Biochemist: What is the starting design, and how does it sit?

Structural biologist: It is a minibinder against an RTX toxin-activating lysine-acyltransferase from Rhodobacterales. All structures and binding changes here are computed, not measured.

Biochemist: The target reads: MASEKEKGAAQSGSLPSSAVLGEMVWLYSMSELHRTWPMGSIHQWLLPALMHKQYRIYHKGKKPVGLITWARMSKEVETAYVRNTKSLQPKDWNSGGRLWGLDLIAPFGDGKRIIQDLRTNVFPNEVGRFLRVRKGDDTMRIMYVHGVKAIDKARDHKQNPTVDLGVVQ

The binder starts as: MKKIIQEKEYFIFVENDEGNFVEVDLTVIYDDGTVSEYSKLIKTSGLDLDDDYFNVIQFIDNLSAEEVVALKKQ

Predicted structure:
Amino acid sequence: MASEKEKGAAQSGSLPSSAVLGEMVWLYSMSELHRTWPMGSIHQWLLPALMHKQYRIYHKGKKPVGLITWARMSKEVETAYVRNTKSLQPKDWNSGGRLWGLDLIAPFGDGKRIIQDLRTNVFPNEVGRFLRVRKGDDTMRIMYVHGVKAIDKARDHKQNPTVDLGVVQ
Amino acid sequence: MKKIIQEKEYFIFVENDEGNFVEVDLTVIYDDGTVSEYSKLIKTSGLDLDDDYFNVIQFIDNLSAEEVVALKKQ
Repeated sequence: MASEKEKGAAQSGSLPSSAVLGEMVWLYSMSELHRTWPMGSIHQWLLPALMHKQYRIYHKGKKPVGLITWARMSKEVETAYVRNTKSLQPKDWNSGGRLWGLDLIAPFGDGKRIIQDLRTNVFPNEVGRFLRVRKGDDTMRIMYVHGVKAIDKARDHKQNPTVDLGVVQ
Repeated sequence: MKKIIQEKEYFIFVENDEGNFVEVDLTVIYDDGTVSEYSKLIKTSGLDLDDDYFNVIQFIDNLSAEEVVALKKQ
């Protein structure tokens, strides 16, 4: 019962949270893309994931080998995000039902296993969204991946997309 | 010449009597509102599906680059 008191819970919550953040930042530092990002990126991309508990850290033994963070966006938040990813505020991370992967970091080659876990165990009935940037191409590219139980939902979404980012002349 | 403003990539994982496949559906949206669709069915190797998934991503990236190059030759 002492470990469940507010004083004990505050200590336990602070220590586990800081240890989790430590693993997240360590994985950022192992990523060629993320290691060059300013310290403000921790506040922008990692702290909201931690506060909302919308992350999963993967290990081999005790070694952190992967990180996935996600948001659930309203249509309005999604529209702003795809036009400018930095528009995403902490409160926006759980603003609706549109599932977006934000960071997928696997500097040691474990990204494929992370995707399998997400599709099978974490989001089996959902369609997930990622923004993809291809080298030498500034075209906005949205990747859709479905959970193992959501193939029909993915096909329906393709026919009736929920995001219209086109500009019609 | 119309300009591409958005691409949507759907990865549809299919199991049937012939094995495991990934159907990759690419939707290209242009600035004049027209839409082009491309689809490719890729048989997985029977290995870890995660390995086949990343191979499919690389295939799509290579295909898209070739398509862009072909358009620029006009």

Structural biologist: Residues numbered above 100 are the target's; the rest are the binder's. The binder's first strand pairs with the target's backbone at Met140, Ile142 and Tyr144. Its first helix rests against Lys112 and Ile115, and its acidic side chains meet Arg132, Arg141, Arg155 and Lys158.

Biochemist: Where does a mutant with isoleucine in place of Phe11 and leucine in place of Ile29 land?

Structural biologist: On par, by prediction. The pose shifts, but Ile11 keeps the backbone pairing and Met143 contact, adding Val145. Either hydrophobic residue seems to fit. Leu29 makes no lasting contact.

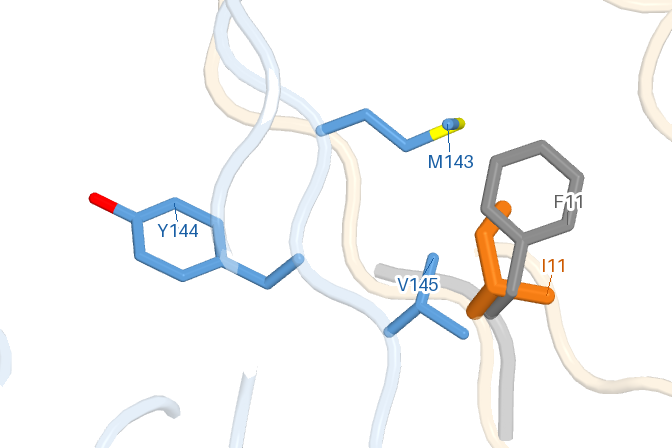
Isoleucine (orange) in place of Phe11 (gray), with the target's Met143, Tyr144 and Val145 (blue). Here and below, any dashes link polar atoms that lie close in one sampled model; the description keeps to bonds found in a majority of the models.

Biochemist: Do histidine in place of Tyr10 and glutamate in place of Ala70 improve the fit?

Structural biologist: No, predicted binding is unchanged. His10 still lies against Tyr144 and Lys158, so the lost hydrogen bond to His157 looks dispensable. Position 70 stays off the interface.

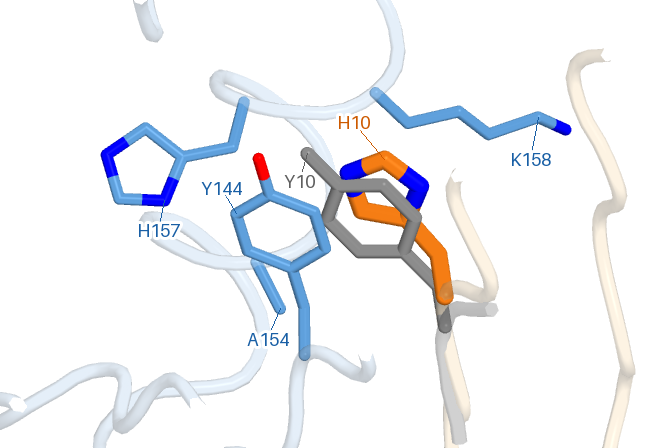
Histidine in place of Tyr10, with the target's Tyr144, His157 and Lys158.

Biochemist: Do aspartate in place of Glu7 and glutamine in place of Asp51 compromise binding?

Structural biologist: Yes, severely, in the model. The originals form salt bridges with Arg141 and Lys112. Shortening one acid and neutralizing the other may weaken both, but no reliable pose emerges.

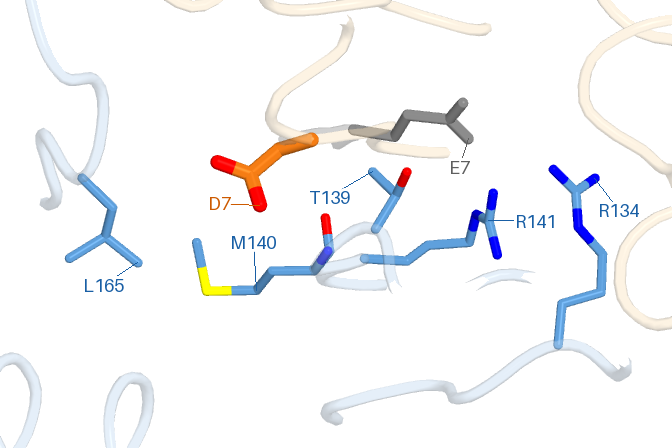
Aspartate in place of Glu7, overlaid on the earlier pose, with the target's Thr139 and Arg141.

Biochemist: Phenylalanine in place of Gln6 and leucine in place of Tyr30 would impair recognition. True?

Structural biologist: Not true; predicted recognition stays steady. Phe6 keeps Met140 and trades Leu165 for Ile142 and Gly166. Position 30 remains out of contact.

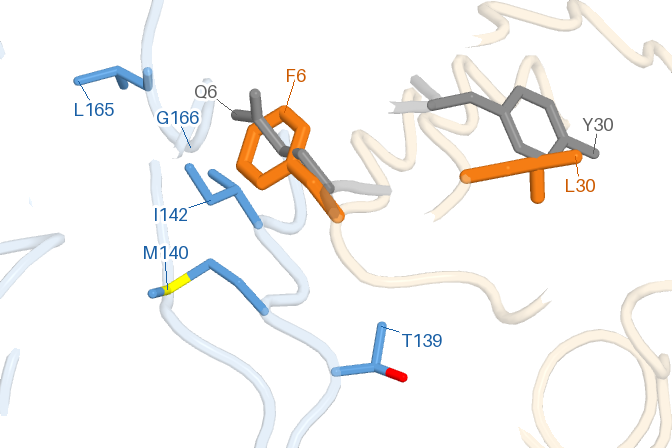
Phenylalanine in place of Gln6 and leucine in place of Tyr30, with the target's Met140 and Ile142.

Biochemist: With threonine in place of Tyr10 and serine in place of Ile29, is affinity gained or lost?

Structural biologist: Lost, by prediction, and the pose is uncertain. Threonine may be too short to cover Tyr144, though serine also removes hydrophobic bulk from the second strand.

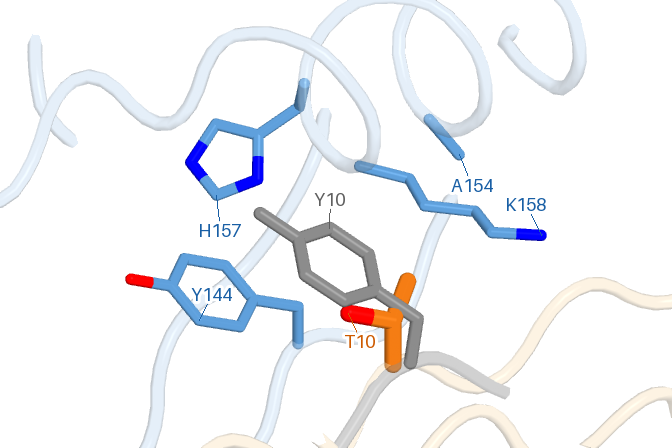
Threonine in place of Tyr10, with the target's Tyr144, His157 and Lys158.

Biochemist: Up, down or flat for tryptophan in place of Phe13 and aspartate in place of Ser64?

Structural biologist: Flat, as modelled. In a shifted pose, Trp13 keeps Arg119 and His146 and adds Val145, while position 64 stops grazing Arg134.

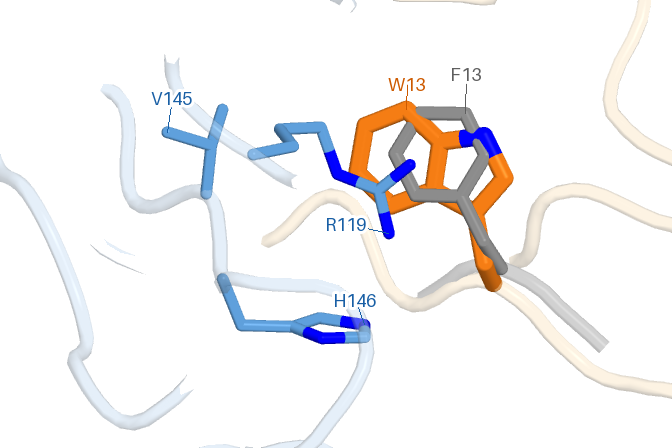
Tryptophan in place of Phe13, with the target's Arg119, Val145 and His146.

Biochemist: Where do glycine in place of Glu7 and methionine in place of Ile57 land?

Structural biologist: Far below in predicted binding, without a trustworthy pose. Glycine cannot bridge to Arg141 and may loosen the strand. Changing Ile57, which touches Met143, could also contribute.

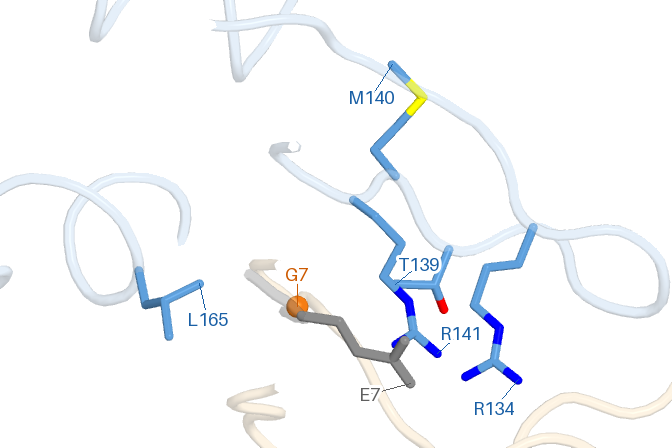
Glycine in place of Glu7, with the target's Thr139, Met140 and Arg141.

Biochemist: Do lysine in place of Tyr10 and tyrosine in place of Glu23 improve complementarity?

Structural biologist: No, predicted binding worsens sharply, and the pose is unresolved. The swaps remove a ring from Tyr144 and an acid from Arg155, but their effects cannot be separated.

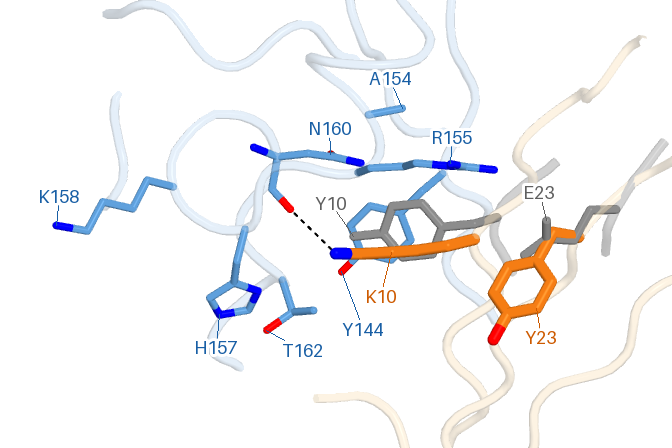
Lysine in place of Tyr10 and tyrosine in place of Glu23, with the target's Tyr144 and Arg155.

Biochemist: Do aspartate in place of Glu7 and arginine in place of Tyr30 compromise binding?

Structural biologist: Yes, the model says so. Asp7 keeps the Arg141 salt bridge but loses Thr139, and Arg30 makes no stable contact. With both aspartate mutants faring worse, glutamate's reach may matter.

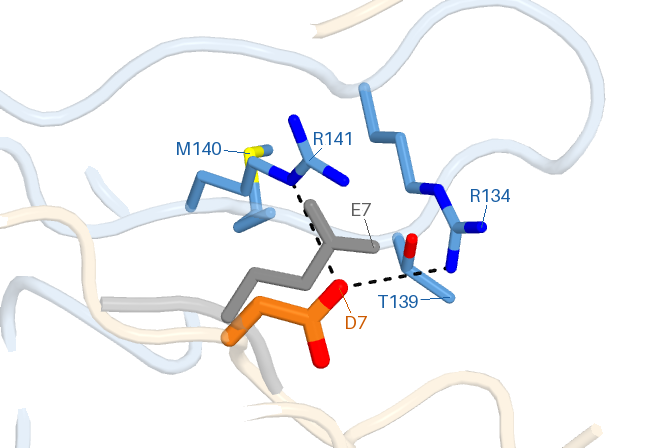
Aspartate in place of Glu7, with the target's Thr139 and Arg141.

Biochemist: Lysine in place of Asp25 and serine in place of Phe54 would impair recognition. True?

Structural biologist: True, by prediction. Lys25 reaches the backbone of Lys158 but replaces a salt bridge with like charges. Ser54 gives up the ring's packing against Gly111, Lys112 and Ile115. Either loss could be responsible.

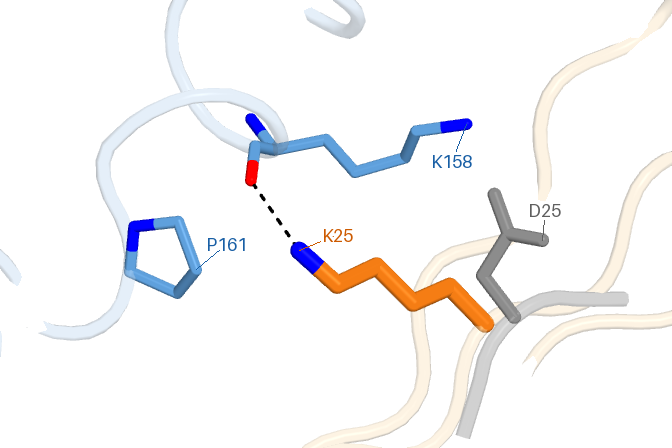
Lysine in place of Asp25, with the target's Lys158 and Pro161.

Biochemist: Do methionine in place of Gln6 and glutamine in place of Asp50 gain or lose affinity?

Structural biologist: They gain predicted affinity, making this the best design so far. Met6 lies against Met140 and Ile142, a hydrophobic patch, while Gln50 loosens the contact with Lys112. Phe6 reaches that patch without benefit, so these contacts don't fully explain the gain.

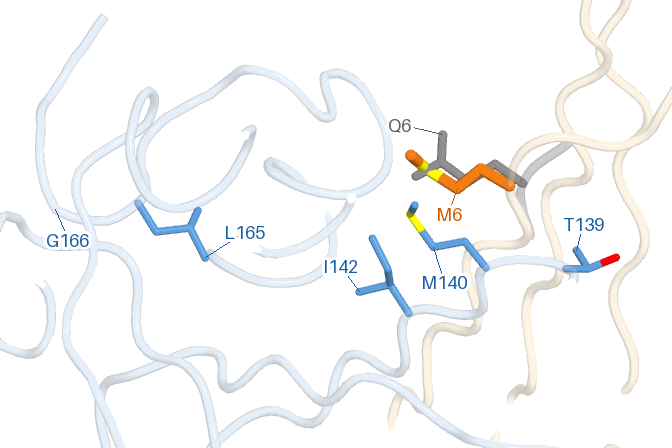
Methionine in place of Gln6, with the target's Met140 and Ile142.

Biochemist: Up, down or flat for leucine in place of Phe13 and arginine in place of Asp48?

Structural biologist: Down, as computed. Leu13 keeps the old contacts and gains Ile151, which Ile12 loses. Arg48 brushes Gln116, adding positive charge near a basic surface, which may hurt.

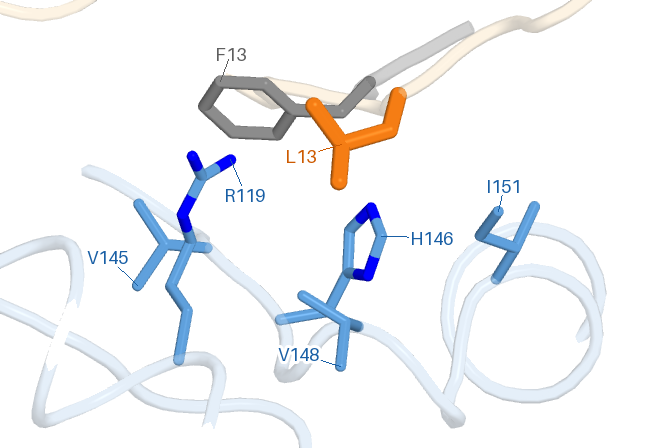
Leucine in place of Phe13, with the target's Arg119, His146 and Ile151.

Biochemist: Where do arginine in place of Tyr10 and asparagine in place of Glu23 land?

Structural biologist: Level with the best design so far, by prediction. Arg10 keeps Tyr144 and hydrogen-bonds to His157 and the backbone of Ala154. That may offset Asn23 losing salt bridges to Arg155 and Lys158.

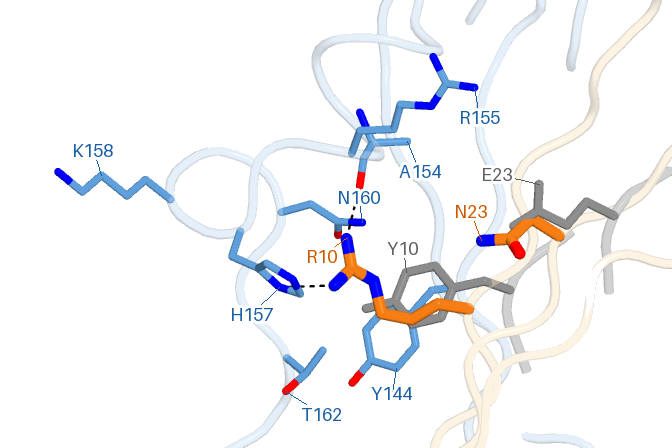
Arginine in place of Tyr10 and asparagine in place of Glu23, with the target's Tyr144, Ala154 and Arg155.

Biochemist: Do methionine in place of Glu9 and glutamate in place of Asp51 improve the fit?

Structural biologist: Yes, predicted binding improves, and both swaps carry forward. Met9 keeps the backbone pairing but loses the Arg132 salt bridge, and Glu51 makes no firm contact. The gain may come from a shifted pose, in which Ile4 reaches Thr139, Ser45 meets Lys112 and Leu47 touches Val145.

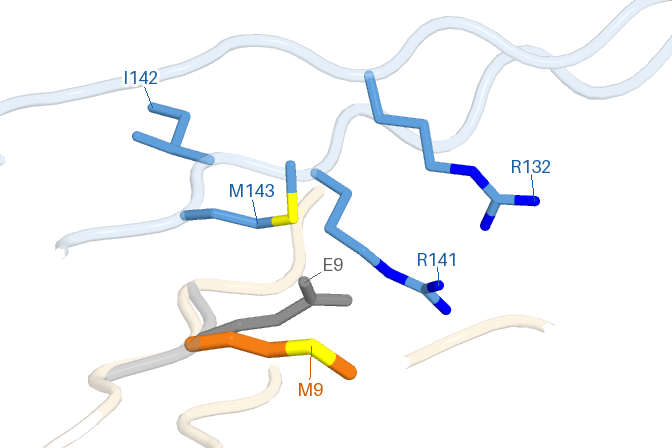
Methionine in place of Glu9, with the target's Arg132, Arg141 and Ile142.

Biochemist: Do lysine in place of Ile5 and serine in place of Phe13 compromise binding?

Structural biologist: No, the predicted improvement is large, giving a new best design so far. Lys5 loses a backbone bond to Met140. Ser13 leaves Arg119, keeps its backbone bond to His146 and touches Ile151. The binder resettles, bringing Gln50 against Gln116 and Lys8 against Leu165. Removing the ring may permit this, though neither swap is tested alone.

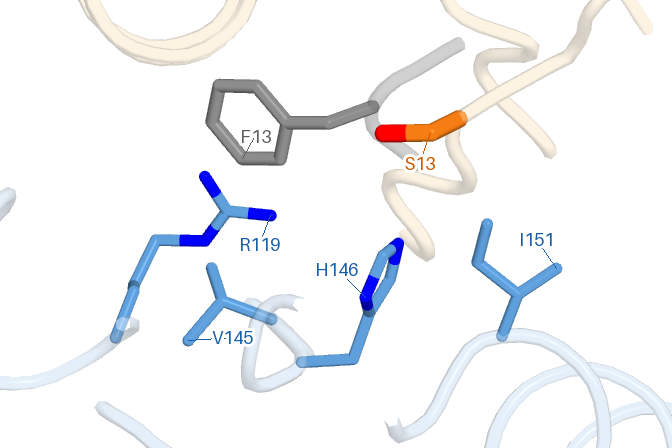
Serine in place of Phe13, with the target's Arg119, His146 and Ile151.

Biochemist: Glutamine in place of Glu23 and phenylalanine in place of Tyr53 would impair recognition. True?

Structural biologist: True, and heavily, by prediction. The pose moves, and Gln23 loses the Arg155 salt bridge. Lacking the hydroxyl, Phe53 keeps Val145 but loses Arg119 and the hydrogen bond to His146's backbone. The Asn23 mutant's tolerance points toward the hydroxyl, without isolating it.

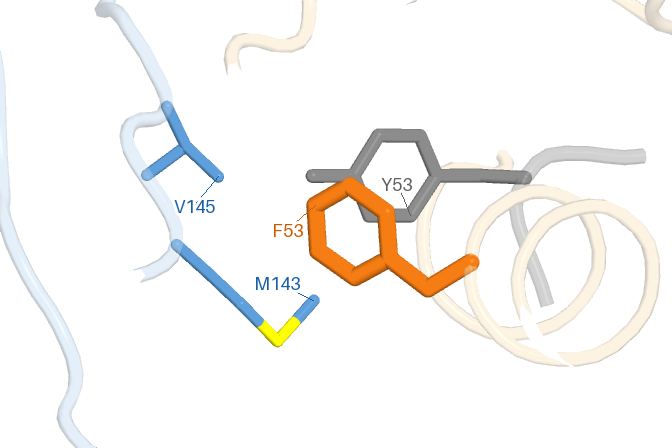
Phenylalanine in place of Tyr53, with the old binder overlaid on the new pose, beside the target's Met143 and Val145.

Biochemist: Do leucine in place of Lys8 and tryptophan in place of Ser13 gain or lose affinity?

Structural biologist: They lose a great deal of predicted affinity. Leu8 gives up Leu165 and a hydrogen bond to Asp164's backbone. Trp13 lies against Arg119, while Gln50 loses Gln116, Arg119 and Thr120 as the pose shifts. A ring tolerated in the starting design may now crowd out the binder's helix.

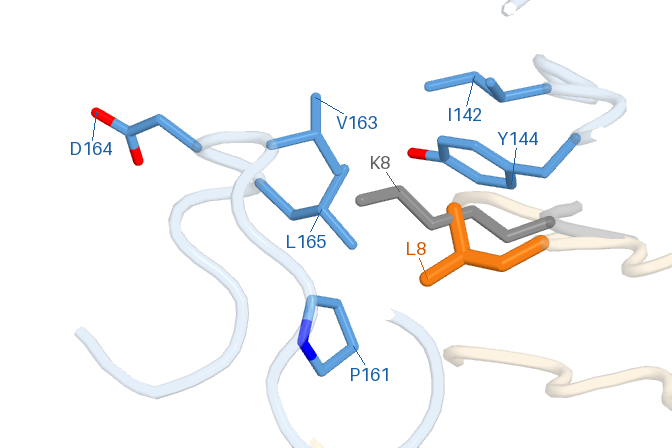
Leucine in place of Lys8, with the target's Tyr144, Asp164 and Leu165.

Biochemist: Which design is best overall?

Structural biologist: The one with Lys5, Met6, Met9, Ser13, Gln50 and Glu51. It is predicted to bind far better than the start, with a confidently modelled interface: MKKIKMEKMYFISVENDEGNFVEVDLTVIYDDGTVSEYSKLIKTSGLDLQEDYFNVIQFIDNLSAEEVVALKKQ

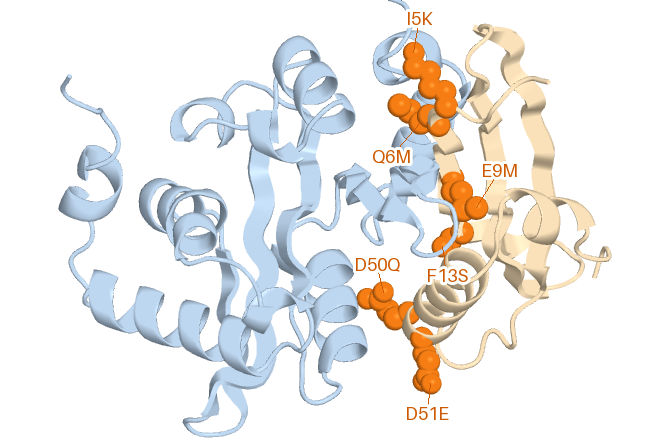
The final complex, with the target pale blue, the binder pale orange and the changed side chains as orange spheres.

Biochemist: What does this target want from a binder?

Structural biologist: The predictions favor a strand paired along the target's Met140 to His146, with methionines at 6 and 9, Glu7 facing Arg141, Lys8 reaching Asp164's backbone, a ring or arginine at 10, a hydrophobic residue at 11 and a small serine at 13. On the helix, they favor Gln50 bonding to Arg119 and Thr120, Tyr53 bonding to His146, and Phe54 covering Ile115. Acids at 23, 25, 51 and 61 complement the basic surface. Though every swap is tested with a partner, the results argue against shortening Glu7, reversing Asp25's charge, trimming Tyr53 or Phe54, or restoring bulk at 13.